Designing a minibinder against a PBP domain-containing protein

The binder covered a largely hydrophobic helical surface, together with the neighboring strand and loop, on a PBP domain-containing protein from Actinomycetota. All structures and changes in binding described here were predicted; none was measured.

Target sequence: MRVATDALTMVTHPETEFVSCLTQDEVVDIWGPDGADNWSQVRDGFPDQKLAVFAPGSDSGTYDFFNETVLEPNDINQPRQDYNASEDDNVIAQGIIGTPGSWGYFGYAYYQQNTDRLTALAYDAGDGCVEPSAETAQDDSYKLARPLFIYVKKSALADEHVADFVNFYLDNVDAVVGEVGYIAASQEELDQARQKVADAIEAAE

Starting minibinder: MFSKFKKKKYEEFSKKLKKEVEKRKSPPQNLLAAILLKQLKKGKISLEEAEEGFEIFFQTIFDEDEEDFEN

The predicted pose of the binder on its target:
């Protein structure tokens, strides 16, 4: 059952108008051990603009997801260490807001709190630029996203206590999902999950 | 006295939840912890109900696809 989506959103300072999308290779170029310090090193035609990185530290689950999705598959085993690391996404956001030419990432919910002061970048994983949104994260076209599932055996749902708890979880996930930095599952997805619980209860009768 | 006892139990439960979430590094478990603590703090569930929910989640609900779910 899909209960949320974790979408890693790349962000820049709003005056960084020359970039709207980054490819996987360009993100790798930023993050190598001697990664880019200037936008002109990222793509031909980008200006001579200092590139500053603000991102989660290595103790963050968001860093782990980024590393596993982008860096490790591209043989970056020792990514750059010379960046502005924080475990507090608000600190990351303020760093980017205050620094022209900066680049960083965090969960989509944190970007949504700052849309008037930050610019989100599209990501091109090989099939063209896709903008991060609730829709593109939910339909899996935005590739820096992962669906968050819970899995429950149908036989366990025959126990009313288990079924009641699963429905309690499904009824309350929306109230907290943004506080932990994730995107809500669609109401249709949550309704489908509730229907699976109801069908499993009926089958056990 | 009764209030003091309840606050101590809440703090013990919150610590247990945080330890399990850190140990597993599981996004669905982060959501569970936030749900349980929020509802407990609002008085919508009892501490006993929160502890039962915690056990159900970690015993019967998985954050990885067990291949060959029949769905």
């Amino acid at each position: 059952m899909r209960v949320a989506t974790d979408a890693l959103t790349m962000v820049t300072h709003p005056e960084t108008e020359f970039v709207s999308c980054l490819t996987q290779d360009e993100v790798v170029d930023i993050w190598g051990p001697d990664g880019a310090d200037n936008w002109s090193q990222v793509r031909d035609g980008f200006p001579d603009q200092k590139l500053a990185v603000f991102a989660p530290g290595s103790d963050s689950g968001t860093y782990d997801f980024f590393n596993e999705t982008v860096l490790e598959p591209n043989d970056i085993n020792q990514p750059r260490q010379d960046y502005n690391a924080s475990e507090d996404d608000n600190v990351i956001a303020q760093g980017i807001i205050g620094t022209p030419g900066s680049w960083g990432y965090f969960g989509y919910a944190y970007y949504q709190q700052n849309t008037d002061r930050l610019t989100a970048l599209a990501y091109d994983a090989g099939d063209g630029c896709v903008e991060p949104s609730a829709e593109t994260a939910q339909d899996d076209s935005y590739k820096l996203a992962r669906p968050l599932f819970i899995y429950v055996k149908k036989s366990a749902l025959a126990d009313e206590h288990v079924a009641d708890f699963v429905n309690f979880y499904l009824d309350n996930v929306d109230a907290v999902v943004g506080e932990v930095g994730y995107i809500a599952a669609s109401q249709e997805e949550l309704d489908q999950a509730r229907q699976k619980v109801a069908d499993a209860i009926e089958a056990a009768e | 006295m009764f209030s003091k006892f309840k606050k101590k139990k809440y703090e013990e439960f919150s610590k247990k939840l945080k330890k399990e979430v850190e140990k597993r590094k599981s996004p669905p478990q982060n959501l569970l912890a936030a749900i349980l603590l929020k509802q407990l703090k609002k008085g919508k569930i009892s501490l006993e109900e929160a502890e039962e929910g915690f056990e159900i989640f970690f015993q019967t609900i998985f954050d990885e696809d067990e291949e060959d779910f029949e769905n």

Binder residues are identified below by position, and names such as F168 always belong to the target. Each round tested replacements on the best design so far, called the parent sequence.

Round 1 made two replacements in the binder's second helix, P to Y at position 27 and Q to L at position 39, and was predicted to destabilize the complex severely. The proline had rested against L148 and Y182, while the glutamine had touched F168 and hydrogen-bonded to N172. The variant could not be placed reliably, leaving the cause uncertain.

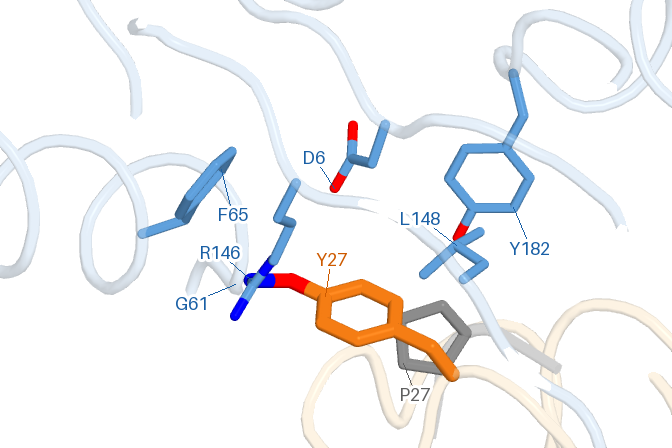
P to Y at position 27 near target L148 and Y182, with the old side chain gray, the new one orange and target residues blue. Throughout, dashed lines are the polar contacts of just the one model drawn; the discussion ignores those that don't recur across predictions.

Round 2 tried L to H at position 36, in that helix, and E to T at position 64, in the terminal loop. Predicted binding hardly changed, and the parent stayed. Histidine met F168 as leucine had, and threonine gave up only a glancing contact with Y151.

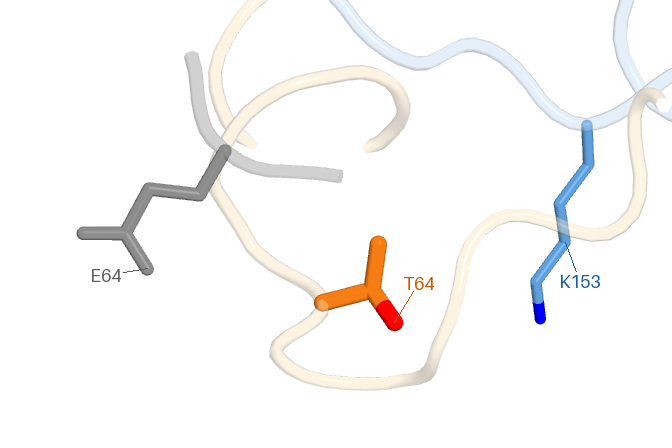
E to T at position 64 near target K153, with the old binder overlaid on the new pose.

In round 3, the loop replacements D to P at position 65 and E to L at position 70 were computed to be favorable, and both entered the parent sequence. Proline kept the contact with Y151. Where glutamate had only grazed K154, leucine nestled against M1, K196, V197 and A200. New backbone hydrogen bonds joined position 70 to V152, 68 to K154 and 71 to K196. A nonpolar anchor plausibly secured the tail, although neither replacement was tested alone.

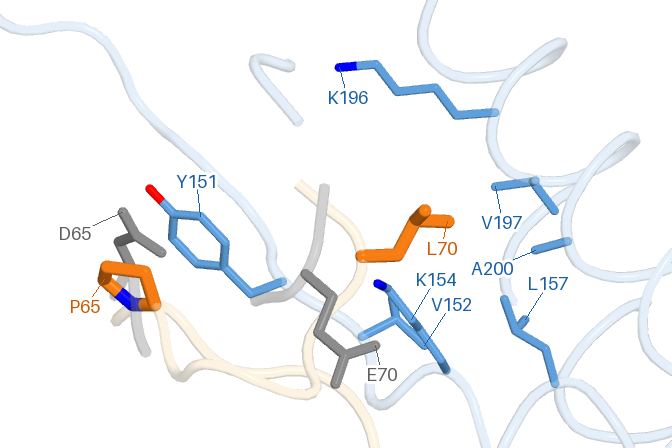
E to L at position 70 and D to P at position 65 near target Y151, V152, K196, V197 and A200, with the old binder overlaid on the new pose.

Round 4 paired Q to I at position 39 with I to F at loop position 61. The result was far inferior by the score and was discarded. Isoleucine could not reproduce the side-chain hydrogen bond to N172, and phenylalanine may have crowded the space beside I150 and F165. Without a trustworthy modelled arrangement, both explanations remained conjecture.

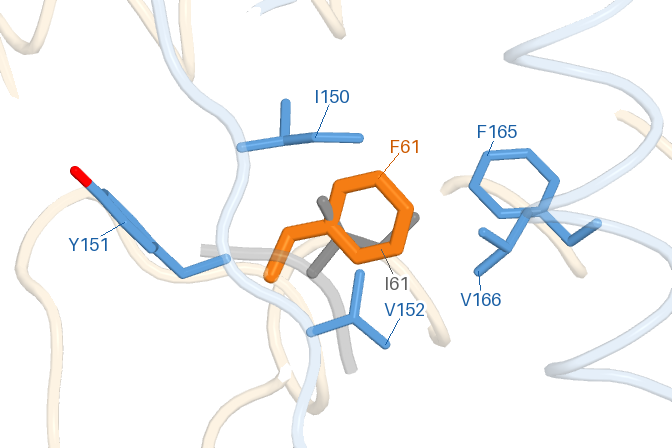
I to F at position 61 near target I150, V152, F165 and V166.

With Q to E at position 39 and F to M at position 57, in the third helix, the modelled interaction got weaker in round 5, so the parent was kept. Glutamate still touched F168 but lost the hydrogen bond to N172, and position 30 lost its bond to Y182. Methionine retained F165 and Y169 and reached V166, yet a flexible chain may suit these aromatic neighbors less well than a ring.

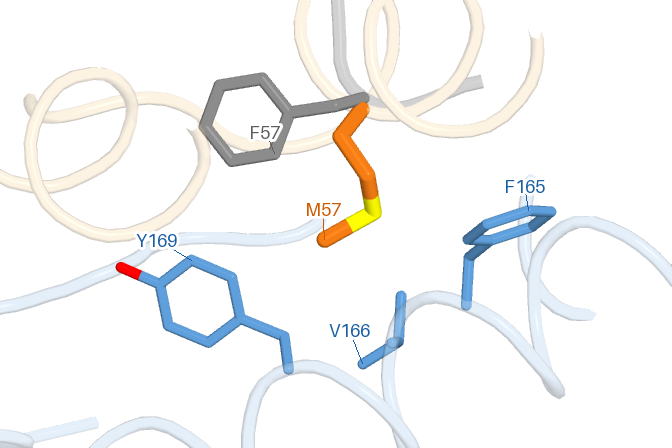
F to M at position 57 near target F165, V166 and Y169.

Round 6 combined N to V at position 30, I to D at 56, D to V at 63 and P to F at 65. The set was predicted to weaken binding and was dropped. Position 30 traded its hydrogen bond to Y182 for contact with V180, position 63 drifted off the target, and position 65 added V152. Aspartate hydrogen-bonded to H161 but abandoned isoleucine's packing against H161, V162 and F165. Putting charge on that greasy patch was a plausible cost, which a new salt bridge from position 24 to D89 did not offset.

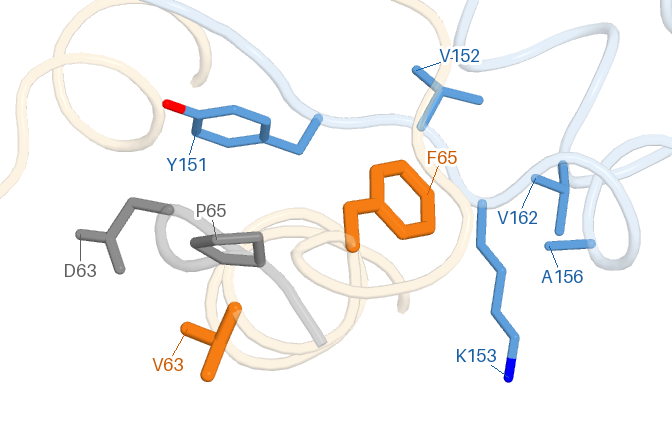
P to F at position 65 and D to V at position 63 near target Y151, V152 and K153, with the old binder overlaid on the new pose.

Round 7 brought Q to E at position 39, F to Y at 57, F to W at 62 and L to V at 70. It was computed to be about neutral and was not adopted. Tyrosine preserved the contacts with F165 and Y169, tryptophan kept the backbone bond to Y151, and the shorter valine lost V197 and A200. Glutamate again lacked the N172 bond, which hinted that methionine had been the liability in round 5, though gains such as a backbone bond from position 60 to K153 could have masked a cost.

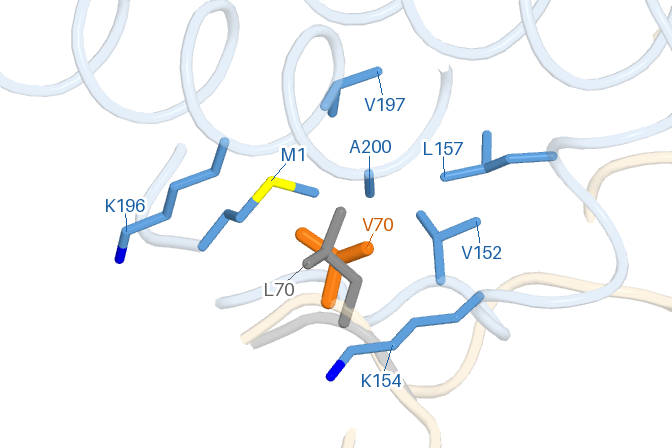
L to V at position 70 near target M1, V152, K196, V197 and A200.

K to V at position 38 and E to G at position 52, both in helices, were computed to be unfavorable in round 8 and were set aside. Valine stayed against V176 but lost lysine's salt bridge to E179 and hydrogen bond to the A175 backbone. Glycine gave up a hydrogen bond to H161 and may also have loosened its helix.

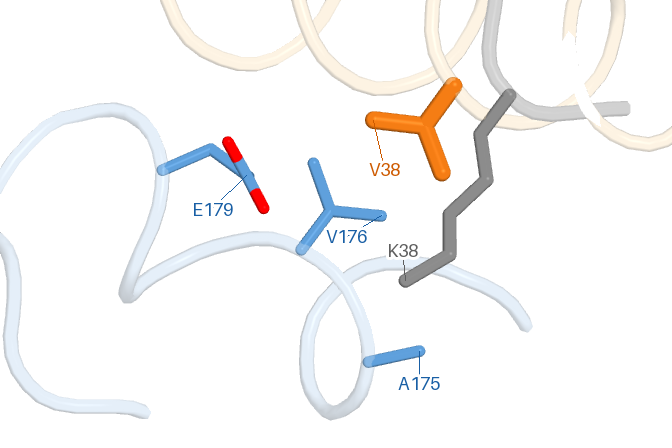
K to V at position 38 near target A175, V176 and E179.

Round 9 tested E to K at position 52 and F to Y at loop position 69. Modelled binding was essentially unchanged, as the parent therefore was. Tyrosine lay against Y151, V152 and K153 just as phenylalanine had. The H161 bond vanished again, suggesting that round 8 had suffered instead from losing the lysine or introducing glycine.

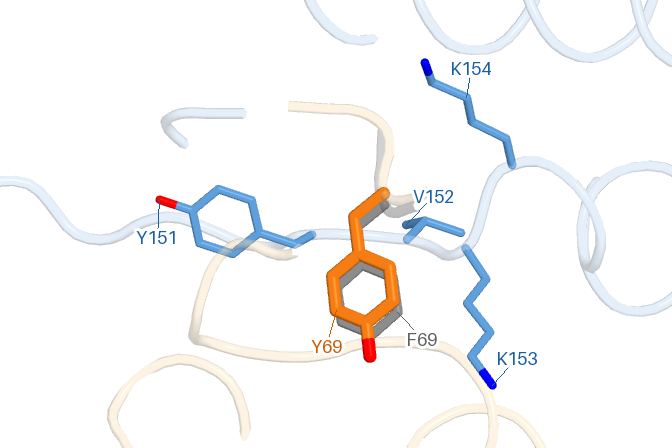
F to Y at position 69 near target Y151, V152 and K153.

In round 10, R to M at position 24, in the first helix, and F to V at position 57 were predicted to destabilize the complex and were rejected. Neither residue at 24 engaged the target consistently. Valine fell short of F165 and Y169, and positions 36 and 61 lost contacts too, supporting a preference for an aromatic ring at 57.

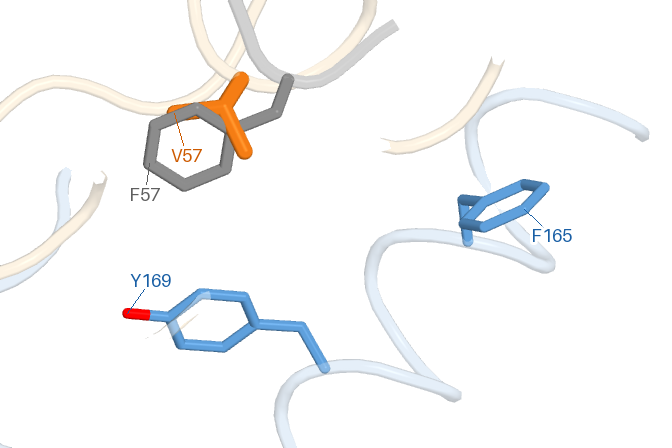
F to V at position 57 near target F165 and Y169.

Round 11 introduced L to A at position 32, F to K at 62, F to Y at 69 and N to Q at 71. Together they were predicted to strengthen binding, and all were carried forward. Alanine kept Y169 but released F165, which position 36 took up in place of F168. Lysine preserved the backbone bond to Y151, and tyrosine held its neighbors. The terminal glutamine touched Y151 and switched its backbone bond from K196 to M1, while position 60 bonded to the K153 backbone. No single replacement could be credited.

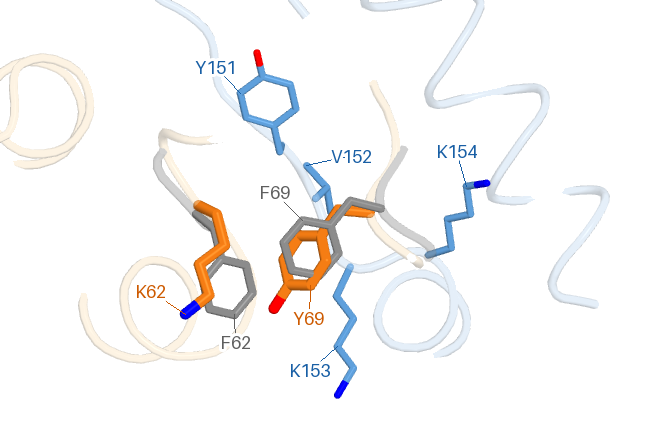
F to Y at position 69 and F to K at position 62 near target Y151, V152, K153 and K154.

Round 12 altered the second helix with L to F at position 31 and A to P at position 34. The modelled interaction weakened, and the parent stood. Phenylalanine kept leucine's contacts, including V173 and V177, and added V3, A4 and L148, while proline still met V176. However, positions 27, 28 and 36 each lost a partner. The larger ring may have shifted the helix, or proline, which lacks a backbone hydrogen-bond donor, may have strained it.

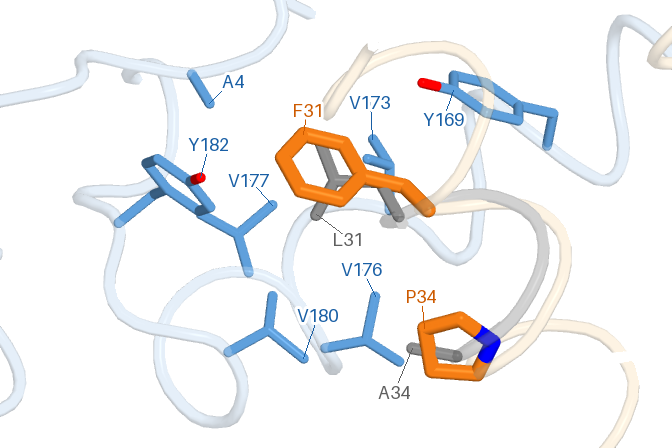
L to F at position 31 and A to P at position 34 near target Y169, V173, V176, V177 and Y182.

I to L at position 35 and L to Y at position 70, in round 13, were computed to be strongly unfavorable, and neither was kept. Leucine at 35 lost V173 but retained F168, Y169, N172 and V176. Tyrosine lost the whole anchorage at 70, including the backbone bond to V152, perhaps because its ring was too bulky for the site.

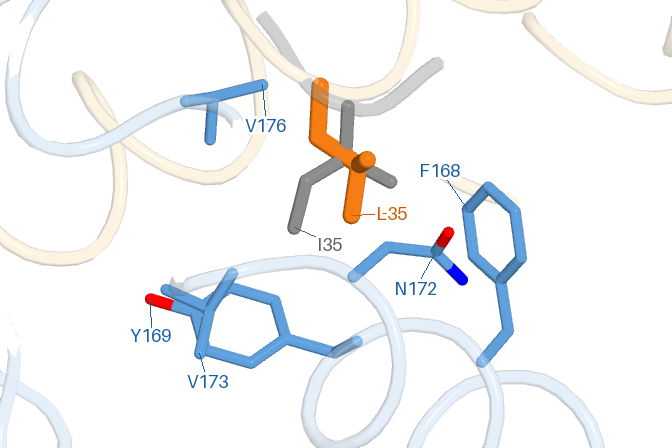
I to L at position 35 near target F168, Y169, N172, V173 and V176.

Round 14 shortened two side chains, Q to N at position 39 and E to D at loop position 66. The variant was superior by the score and became the parent sequence. Asparagine retained both the F168 contact and the N172 hydrogen bond, while position 66 stayed clear of the target. Position 67 gained a backbone bond to K154, but the helix both gained and lost contacts, so the improvement had no clear explanation.

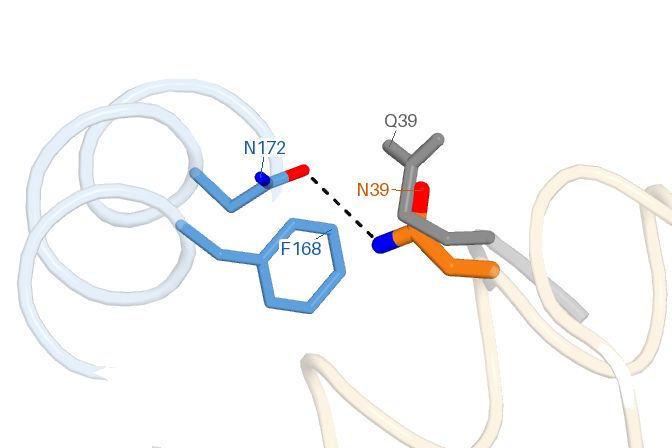
Q to N at position 39 near target F168 and N172.

Round 15 tried K to S at position 6, in the first helix, and P to G at position 27. Predicted binding stayed level, and the parent was retained. Position 6 remained off the interface. Glycine only brushed L148 and Y182, but position 28 picked up L148, possibly compensating.

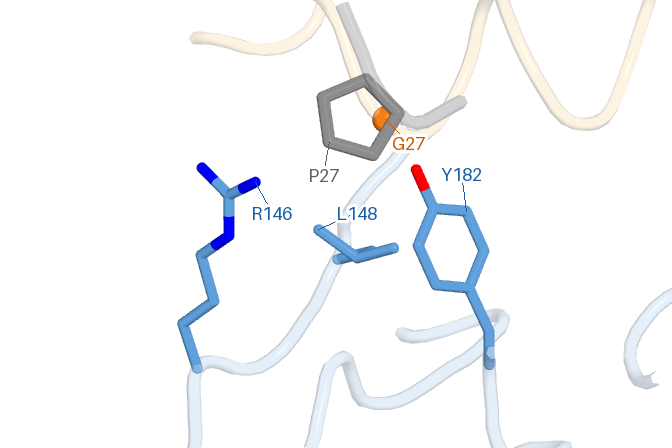
P to G at position 27 near target R146, L148 and Y182.

The best design overall came from round 14, carried the replacements of rounds 3, 11 and 14, and was predicted to bind far more strongly than the start.

Final sequence: MFSKFKKKKYEEFSKKLKKEVEKRKSPPQNLAAAILLKNLKKGKISLEEAEEGFEIFFQTIKDEPDEDYLQ

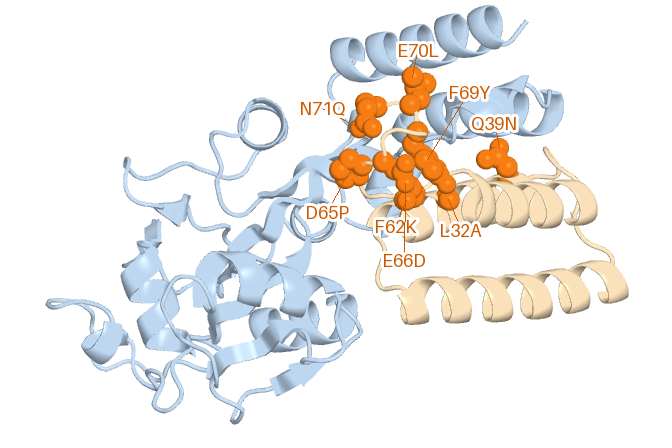
The final complex, with the target pale blue, the binder pale orange and side chains that differ from the start as orange spheres.

The predictions favored a nonpolar core with polar edges. Aliphatic residues at positions 31 and 35 covered the target helix around Y169 and V176, while isoleucines at 56 and 61 and an aromatic ring at 57 surrounded F165. At the rim, the preferred designs had lysine at 38 for E179 and an amide at 39 for N172. The tail relied on backbone bonds along Y151 to K154, with proline at 65, an aromatic residue at 69 and a modest aliphatic anchor, preferably leucine, at 70. Position 62, which bonded through its backbone, tolerated varied side chains.

Because replacements always came in groups, the warnings were tentative. The predictions argued against bulky rings at 27, 31, 61 and 70, hydrophobic residues at 39, charge at 56, loss of the ring at 57, and proline at 34 or glycine at 52 within the helices.